The surface this nanobody covers on lipid A deacylase from Variovorax joins a short helical segment to nearby strands and loops. It is largely aromatic and aliphatic, with a few charged side chains along its edge. Nothing here is measured in a lab: the structures and the outcomes both come from computation.

Target, possibly one domain of the protein: MSNALSSPNFSAPWRRSLKAATWLCLGLCLSHAGDTAAQAFAPPDSAFVQAGSSHGTRTLTVGLSWDLPYRWQLGPGELSSYLEASYAYWQIQSADRSGLSHLSQLALVPVLRYRPADGASPWFFETGLGVTATSSVYKTRQKSFSTSFNFSTHLAVGRSFGEQRRHEIALRLEHFSNAGIKHPNPGENFVQIRYARRF

Starting nanobody: QVKLEESGGGLVQAGGSLRLSCAASGRTSSIYAMGWFRQTPGKERELVAAIKSVRGKTHYADSVKGRFTISRDNAKSTVYLQMNSLKPEDTAVYYCAAEFLPFAPAYWGPGTQVTVSS

A model of the two together, with the target as the first chain:
Amino acid sequence: MSNALSSPNFSAPWRRSLKAATWLCLGLCLSHAGDTAAQAFAPPDSAFVQAGSSHGTRTLTVGLSWDLPYRWQLGPGELSSYLEASYAYWQIQSADRSGLSHLSQLALVPVLRYRPADGASPWFFETGLGVTATSSVYKTRQKSFSTSFNFSTHLAVGRSFGEQRRHEIALRLEHFSNAGIKHPNPGENFVQIRYARRF
Amino acid sequence: QVKLEESGGGLVQAGGSLRLSCAASGRTSSIYAMGWFRQTPGKERELVAAIKSVRGKTHYADSVKGRFTISRDNAKSTVYLQMNSLKPEDTAVYYCAAEFLPFAPAYWGPGTQVTVSS
């Protein structure tokens, strides 16, 4: 049985400003690191936009990815790796309320990608396991997480198209939970669609 | 860990060429990217050129595009910087750097002096 914990009483505008300033600083640091990577030697290899849904929650995610040097032959195909970093906006609604709540999420996720036909296939499959942080604890009428730090795991199937395989579309199933570190831990599952552009 | 050793620096006249080498030893199979930075006294280090391990993608500072070429010996974890049409403003200490992951701190070599006389 889940207890609906009332959120902390953070109605003061200056507390929202401090949280916004914290996320702005993180965004600026990531932007600066991205700018440094683009100027220095770690520029991203792709960017993506992604939309997702679970019961009563919708998400919009943007992110960047960096190809990593770890690759393997696996049967008739190739396994490769990349790291992604993302920002997501979560819009949360309850059937018993007319209002919406929202939160922001940052994520850092190492991903394994498999391509059949020795890497020649336009189709690919992915799985990843990473870490996330949200601006507040995720709560709906039916569920209440207990942590703002949670793990992400996902499976995906996608297809590359266009010249040099610069465009990708993927369908994803992603799960967020704290892996039982603190209770309650009901988890949340999202179905997502992603468009990625490779540079 | 990884160790970086630069070589090939020196004195050269304007319009001349130099080739810098950077040999990486240790756990080199996990290097994500290598590159060259330069620094003049009183200024911050600036990127000159970088090369990624995946597909060998390269990136250059605007000030050196068309004059400098970065390359990698796939077998040796060694990176080269061919510097052509050198100008006096290219005078700096040149540092090799290696990065194991995006967002991680880089490893640095001790640096090699390049001096371009007019």

Numbering runs sequentially along each chain and follows no antibody scheme. At the start, the target's F41 lies against binder A33, F37 and E99, while its W66 and L68 meet binder Y32 and P102. CDR2 reaches toward the target's D45. Every change is made in the binder and compared with the incumbent, the best design so far, which stays unless a step beats it.

## Step 1: Two positions in CDR3

With A98L/P102T, the modelled interaction gets much weaker. A98 only grazes the target's F41, whereas P102 nestles against its W66, L68 and L83. The variant has no reliable pose, so its contacts cannot be read. Threonine may suit that nonpolar patch poorly, or leucine may crowd the loop's base, but the two effects cannot be separated.

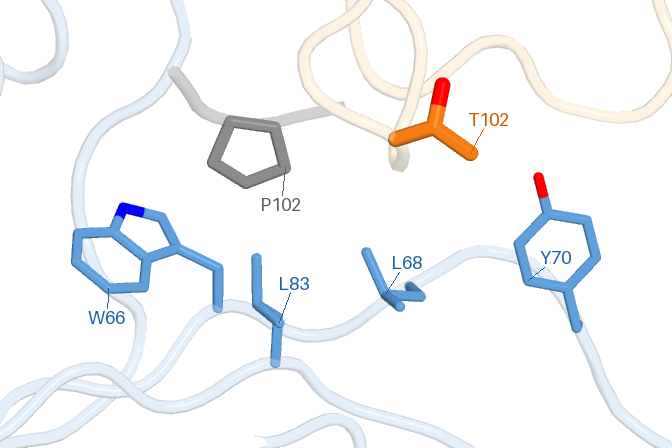
P102T laid onto the earlier pose near target W66, L68 and L83, with the old side chain gray, the new one orange and target residues blue. Here and below, any dashes link polar atoms that lie close in one sampled model; the text counts only contacts that most of the models share.

## Step 2: Lysine 52 in CDR2

K52V sharply reduces predicted binding. The lysine lies along the target's A42 and P43, hydrogen bonds to the P43 backbone and forms a salt bridge with D45. Valine is too short for that reach and can make neither polar interaction, which probably explains why the model no longer places the binder with confidence.

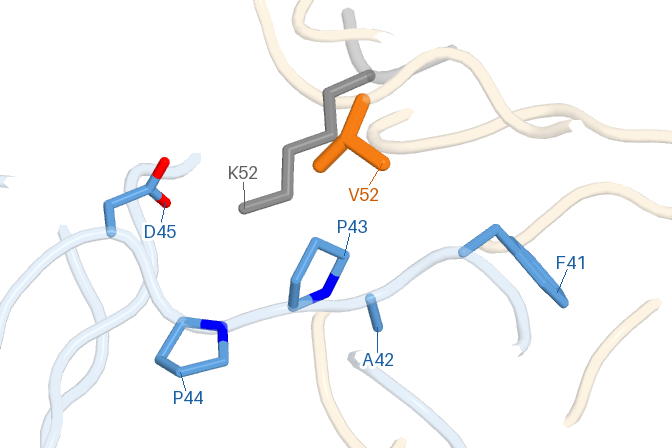
K52V laid onto the earlier pose, beside target A42, P43 and D45.

## Step 3: Alanine 50 in CDR2

A50D is expected to hurt badly. The alanine sits at the fringe of the target's A40 and F41, and no dependable pose emerges with aspartate. A likely reason is that a carboxylate here would shed water next to nonpolar side chains and get little in return.

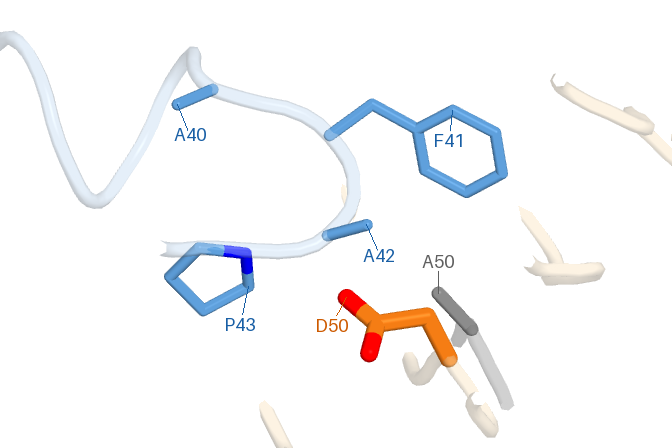
A50D with target A40, F41, A42 and P43.

## Step 4: Phenylalanine 103 in CDR3

F103Y comes out far behind in the prediction. F103 rests on the target's W66 and L108, while the tyrosine variant finds no convincing pose. The only addition is a hydroxyl, so I infer that this hydrophobic site lacks either room or a hydrogen-bonding partner for it.

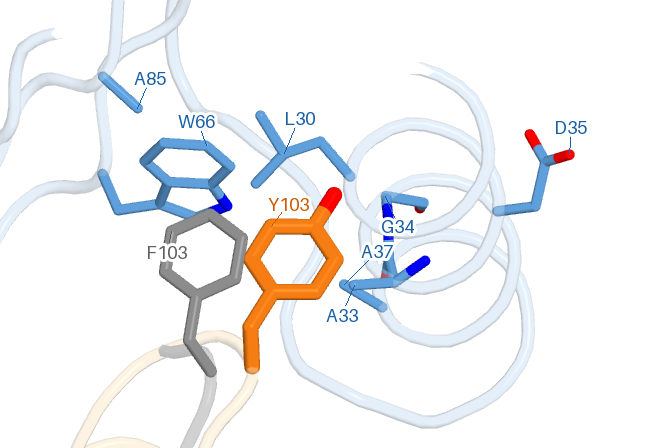
F103Y laid onto the earlier pose, near target L30, A33, W66 and A85.

## Step 5: Leucine 101 in CDR3

L101Y makes the binder much less likely to bind, by the model. The leucine only brushes the target's L68, and the variant's placement is uncertain. So light a contact does not explain the loss, although a larger ring could disturb the loop that presents binder P102 and F103.

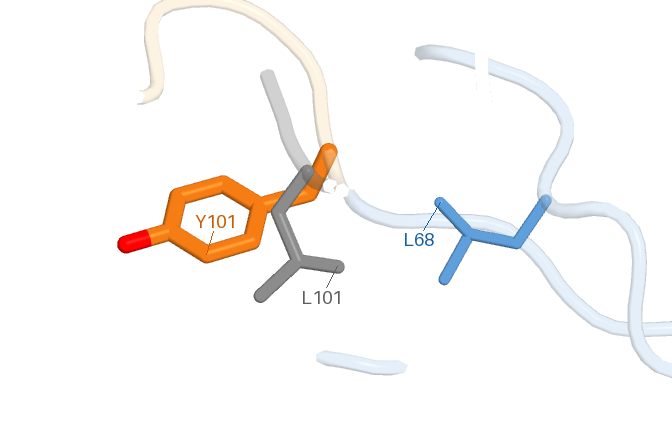
L101Y laid onto the earlier pose, next to target L68.

## Step 6: Positions 31 and 103

Predicted binding is greatly reduced by I31V/F103Y. I31 in CDR1 has marginal contact with the target's P69, F103 lies on its W66 and L108, and again there is no trustworthy new pose. F103Y alone is enough for such a loss, so all we learn of I31V is that it offers no rescue.

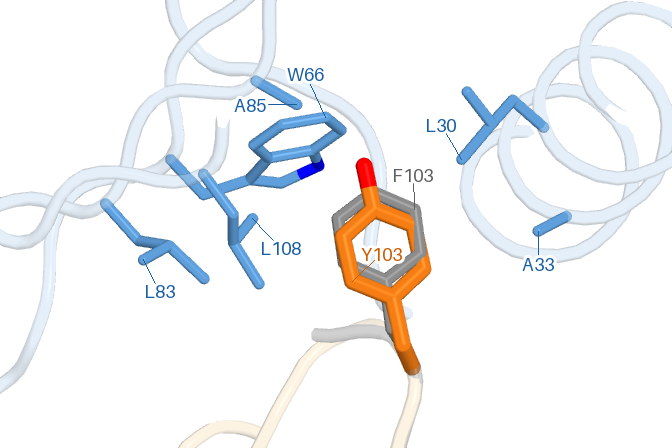
F103Y laid onto the earlier pose, among target W66, L83, A85 and L108.

## Step 7: Two positions in CDR1

The modelled interaction gets stronger with S30R/Y32F, and this design becomes the incumbent. R30 packs against the target's Y70, as the serine does, and F32 keeps the tyrosine's contacts with target A42, W66 and L68. Arginine offers a longer surface to an aromatic ring, and phenylalanine spares a nonpolar patch a hydroxyl. Either could help, but the partners are the same and neither change is tested alone.

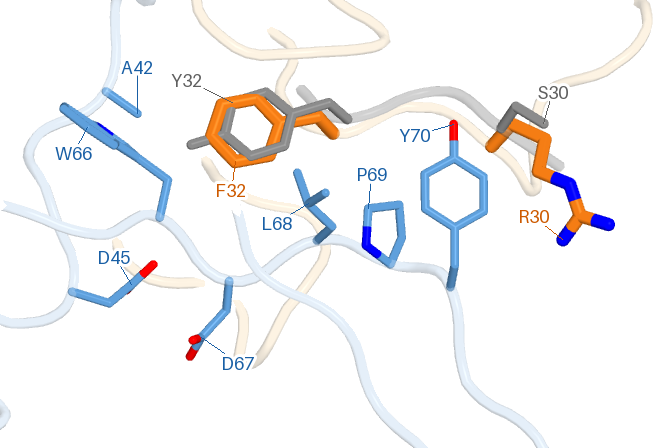
S30R/Y32F with target A42, W66, L68 and Y70.

## Step 8: Glutamate 99 in CDR3

E99Q improves predicted binding and is carried forward. Both side chains lie against the target's F41, but glutamine adds hydrogen bonds to the backbone of Q39 and F41. Its amide can donate as well as accept, and removes a negative charge from beside the ring, which plausibly accounts for the gain. It comes despite binder F32 losing its packing on target L68, and binder L47 its packing on F41.

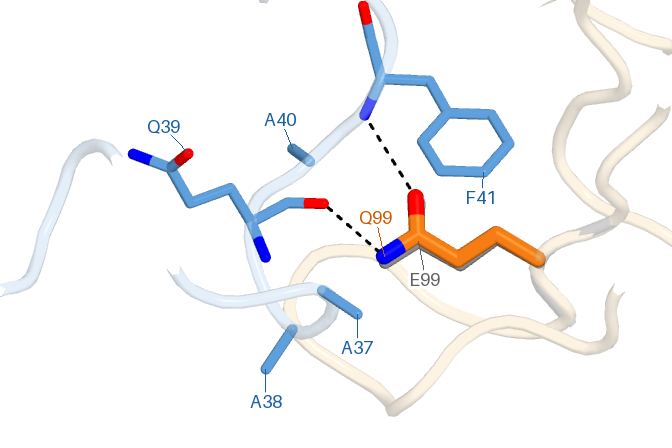
E99Q beside target Q39, A40 and F41.

## Step 9: Serine 29 in CDR1

S29D leaves predicted binding essentially unchanged, so the incumbent stays. The serine has no consistent partner, and aspartate just reaches the target's P69, suggesting a peripheral position that tolerates charge. Elsewhere, binder L47 regains its contact with target F41 and binder Q99 loses its hydrogen bond to that residue's backbone, with no net effect.

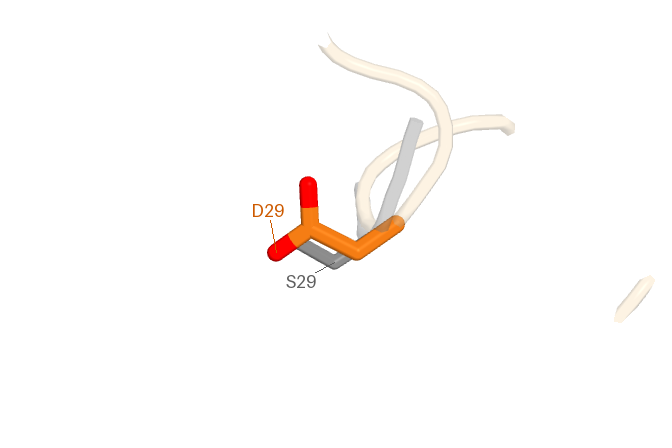
S29D, with no target residue close enough to be drawn.

## Step 10: Phenylalanine 100 in CDR3

F100Y comes out ahead in the prediction and joins S30R/Y32F/E99Q in the incumbent. The phenylalanine skims the target's Y70, and the tyrosine has no steady contact with the target at all. The contacts therefore do not explain the gain. The hydroxyl may suit an exposed position or steady the loop, but that is conjecture.

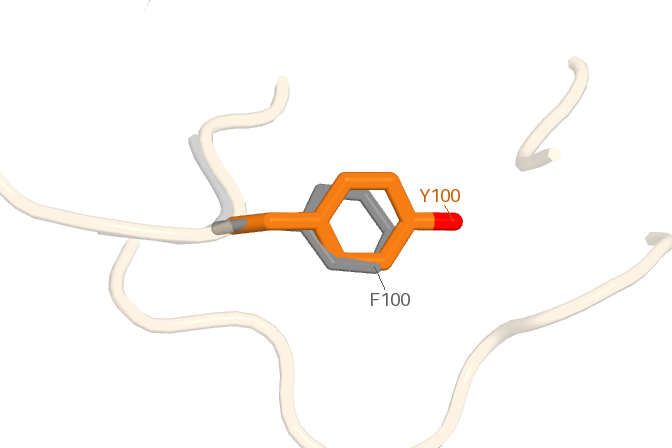
F100Y, with no target residue near enough to show.

## Step 11: Positions 35 and 99

G35R/Q99K is expected to hurt severely. G35, at the end of CDR1, makes faint contact with the target's F41, while arginine there loosely touches the stretch from A38 to F41. K99 trades the glutamine's packing on F41 for a hydrogen bond to the target's A40 backbone. The pose shifts, and although binder L47 picks up target A38, binder A33, F37 and A97 all lose their packing on F41. Disruption of that pocket is the likely cost, though this step cannot divide it between the changes.

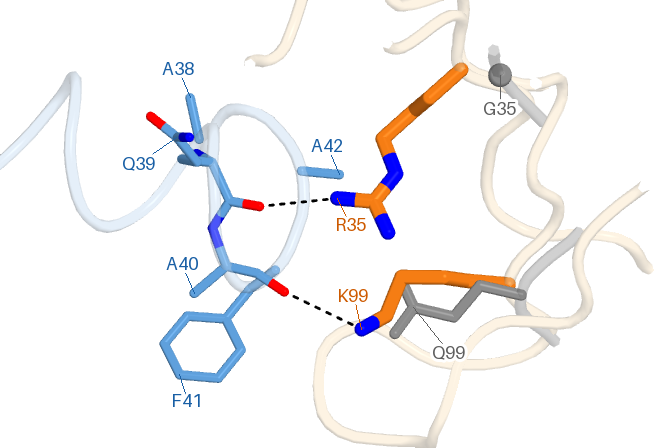
G35R/Q99K against the target segment from A38 to A42.

## Step 12: Positions 28 and 104

T28I/A104S makes no real difference to the prediction and is not kept. Position 28 in CDR1 stays clear of the target with either side chain, and serine at 104 in CDR3 gives up the alanine's slight contact with target A38. Binder R30 exchanges packing on target Y70 for a backbone hydrogen bond with it. Both changed sites appear peripheral.

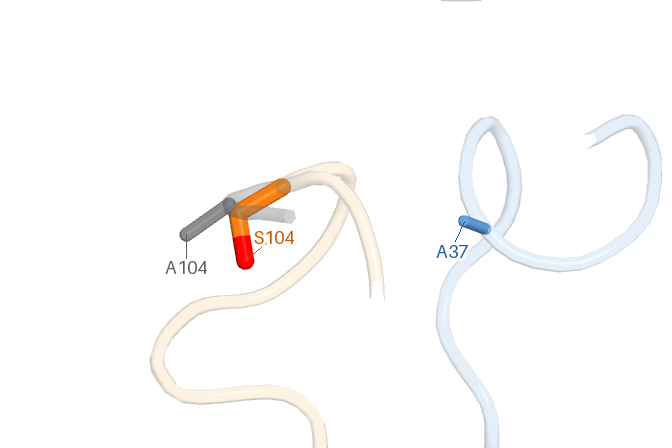
A104S near target A37.

## Step 13: Glycine 35 in CDR1

G35R alone makes the modelled interaction far weaker. Where glycine scarcely meets the target's F41, arginine packs on it and hydrogen bonds to the A40 backbone. Yet the pose moves again: binder F103 comes onto F41 while binder A33, F37 and A97 come off it. Glycine probably matters for the space it leaves for the ring. G35R could thus account for the loss in step 11, leaving the effect of Q99K unknown.

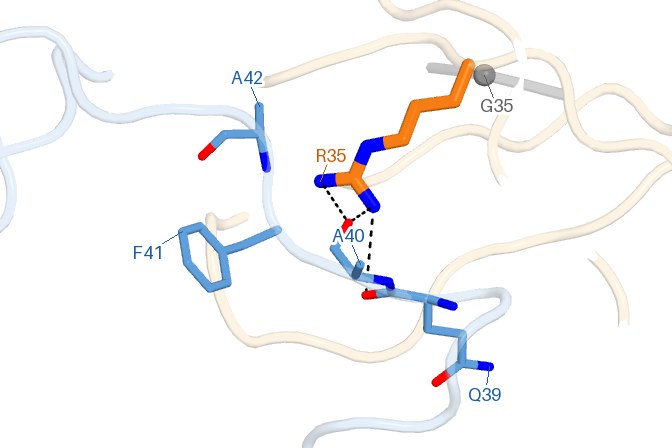
G35R with target Q39, A40, F41 and A42.

## Step 14: Methionine 34 in CDR1

With M34V, the binder is about as likely to bind as the incumbent, by the model, and methionine stays. Both residues have only glancing contact with the target's F41. This side chain usually points into a nanobody's core, which would explain why shortening it matters little to the interface.

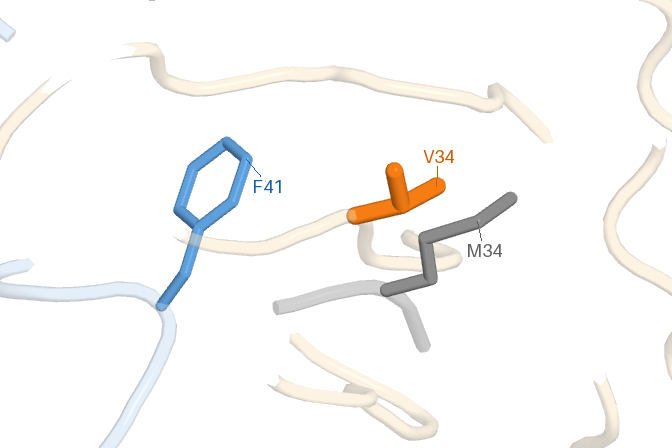
M34V beside target F41.

## Step 15: Alanine 104 in CDR3

A104S by itself is expected neither to help nor to hurt, and the alanine remains. As in step 12, the light contact with the target's A38 disappears and serine finds no regular partner. That contact seems dispensable.

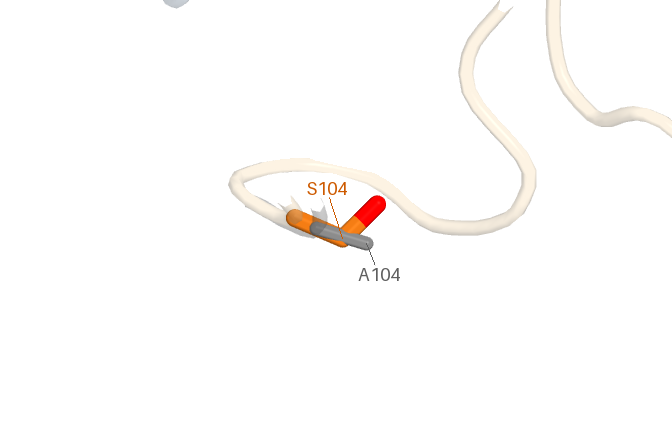
A104S, with no target residue within drawing distance.

## Step 16: Position 34 again

M34T comes out level in the prediction and is not adopted. Threonine grazes the target's F41 just as methionine and valine do. The modelled interface seems indifferent to both size and polarity among these three, though that says little about the nanobody's own stability.

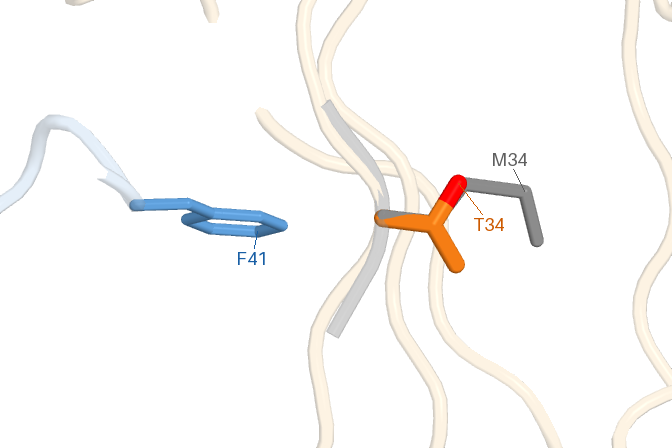
M34T near target F41, with the old binder laid onto the new pose.

## Step 17: Lysine 57 in CDR2

Predicted binding holds roughly steady with K57H, so the lysine is retained. K57 forms a salt bridge with the target's D45 and a hydrogen bond to its F199 backbone, while histidine only lightly touches those residues. Losing both interactions costs little, perhaps because binder K52 can still pair with D45.

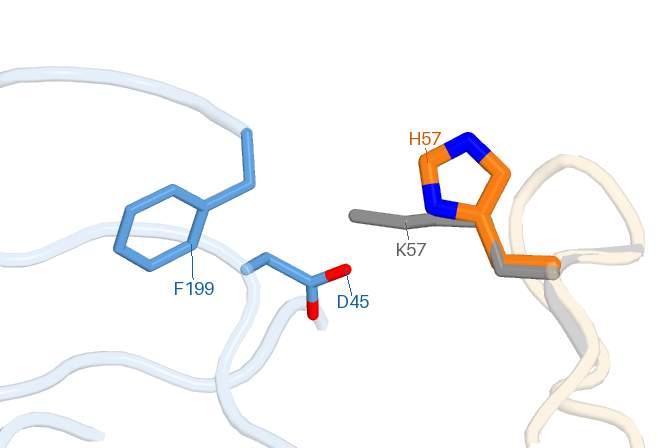
K57H with target D45 and F199.

## What the target favors

The best design carries S30R/Y32F/E99Q/F100Y. It comes out far ahead of the start in the prediction, and its modelled interface is confident.

Final nanobody: QVKLEESGGGLVQAGGSLRLSCAASGRTSRIFAMGWFRQTPGKERELVAAIKSVRGKTHYADSVKGRFTISRDNAKSTVYLQMNSLKPEDTAVYYCAAQYLPFAPAYWGPGTQVTVSS

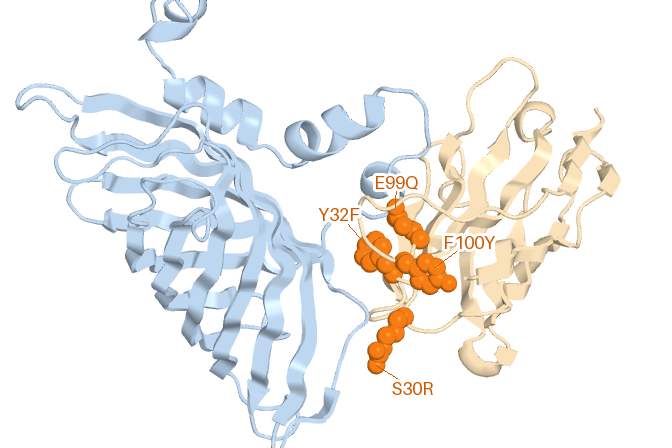
The whole final complex, with the target pale blue, the binder pale orange and side chains that differ from the start as orange spheres.

The predictions favor a roomy, uncharged pocket for the target's F41, lined by binder A33, F37, A50, A97 and Q99. They favor keeping glycine at 35 and alanine at 50, and prefer glutamine to glutamate at 99. Arginine at 35 and aspartate at 50 are to be avoided.

Over the target's W66, L68 and L83, the favored surface is nonpolar, made of binder F32, L101, P102 and F103, with V54 alongside on target L68 and P69. Tyrosine is strongly disfavored at 101 and 103, although it is expected to help at 100, which makes no steady contact. Binder R30 covers target Y70, but the support for R30 and F32 is shared, as is the evidence against leucine at 98 and threonine at 102.

At the polar edge, the predictions favor a long, positive side chain at 52, where lysine reaches both the target's P43 backbone and D45. Binder R55 pairs with target D67 but is untested, and the salt bridge from 57 appears optional. Positions 28, 29, 34 and 104 tolerate the changes tried without predicted gain. Above all, the model favors preserving the F41 pocket, the nonpolar cover on W66 and the reach of K52.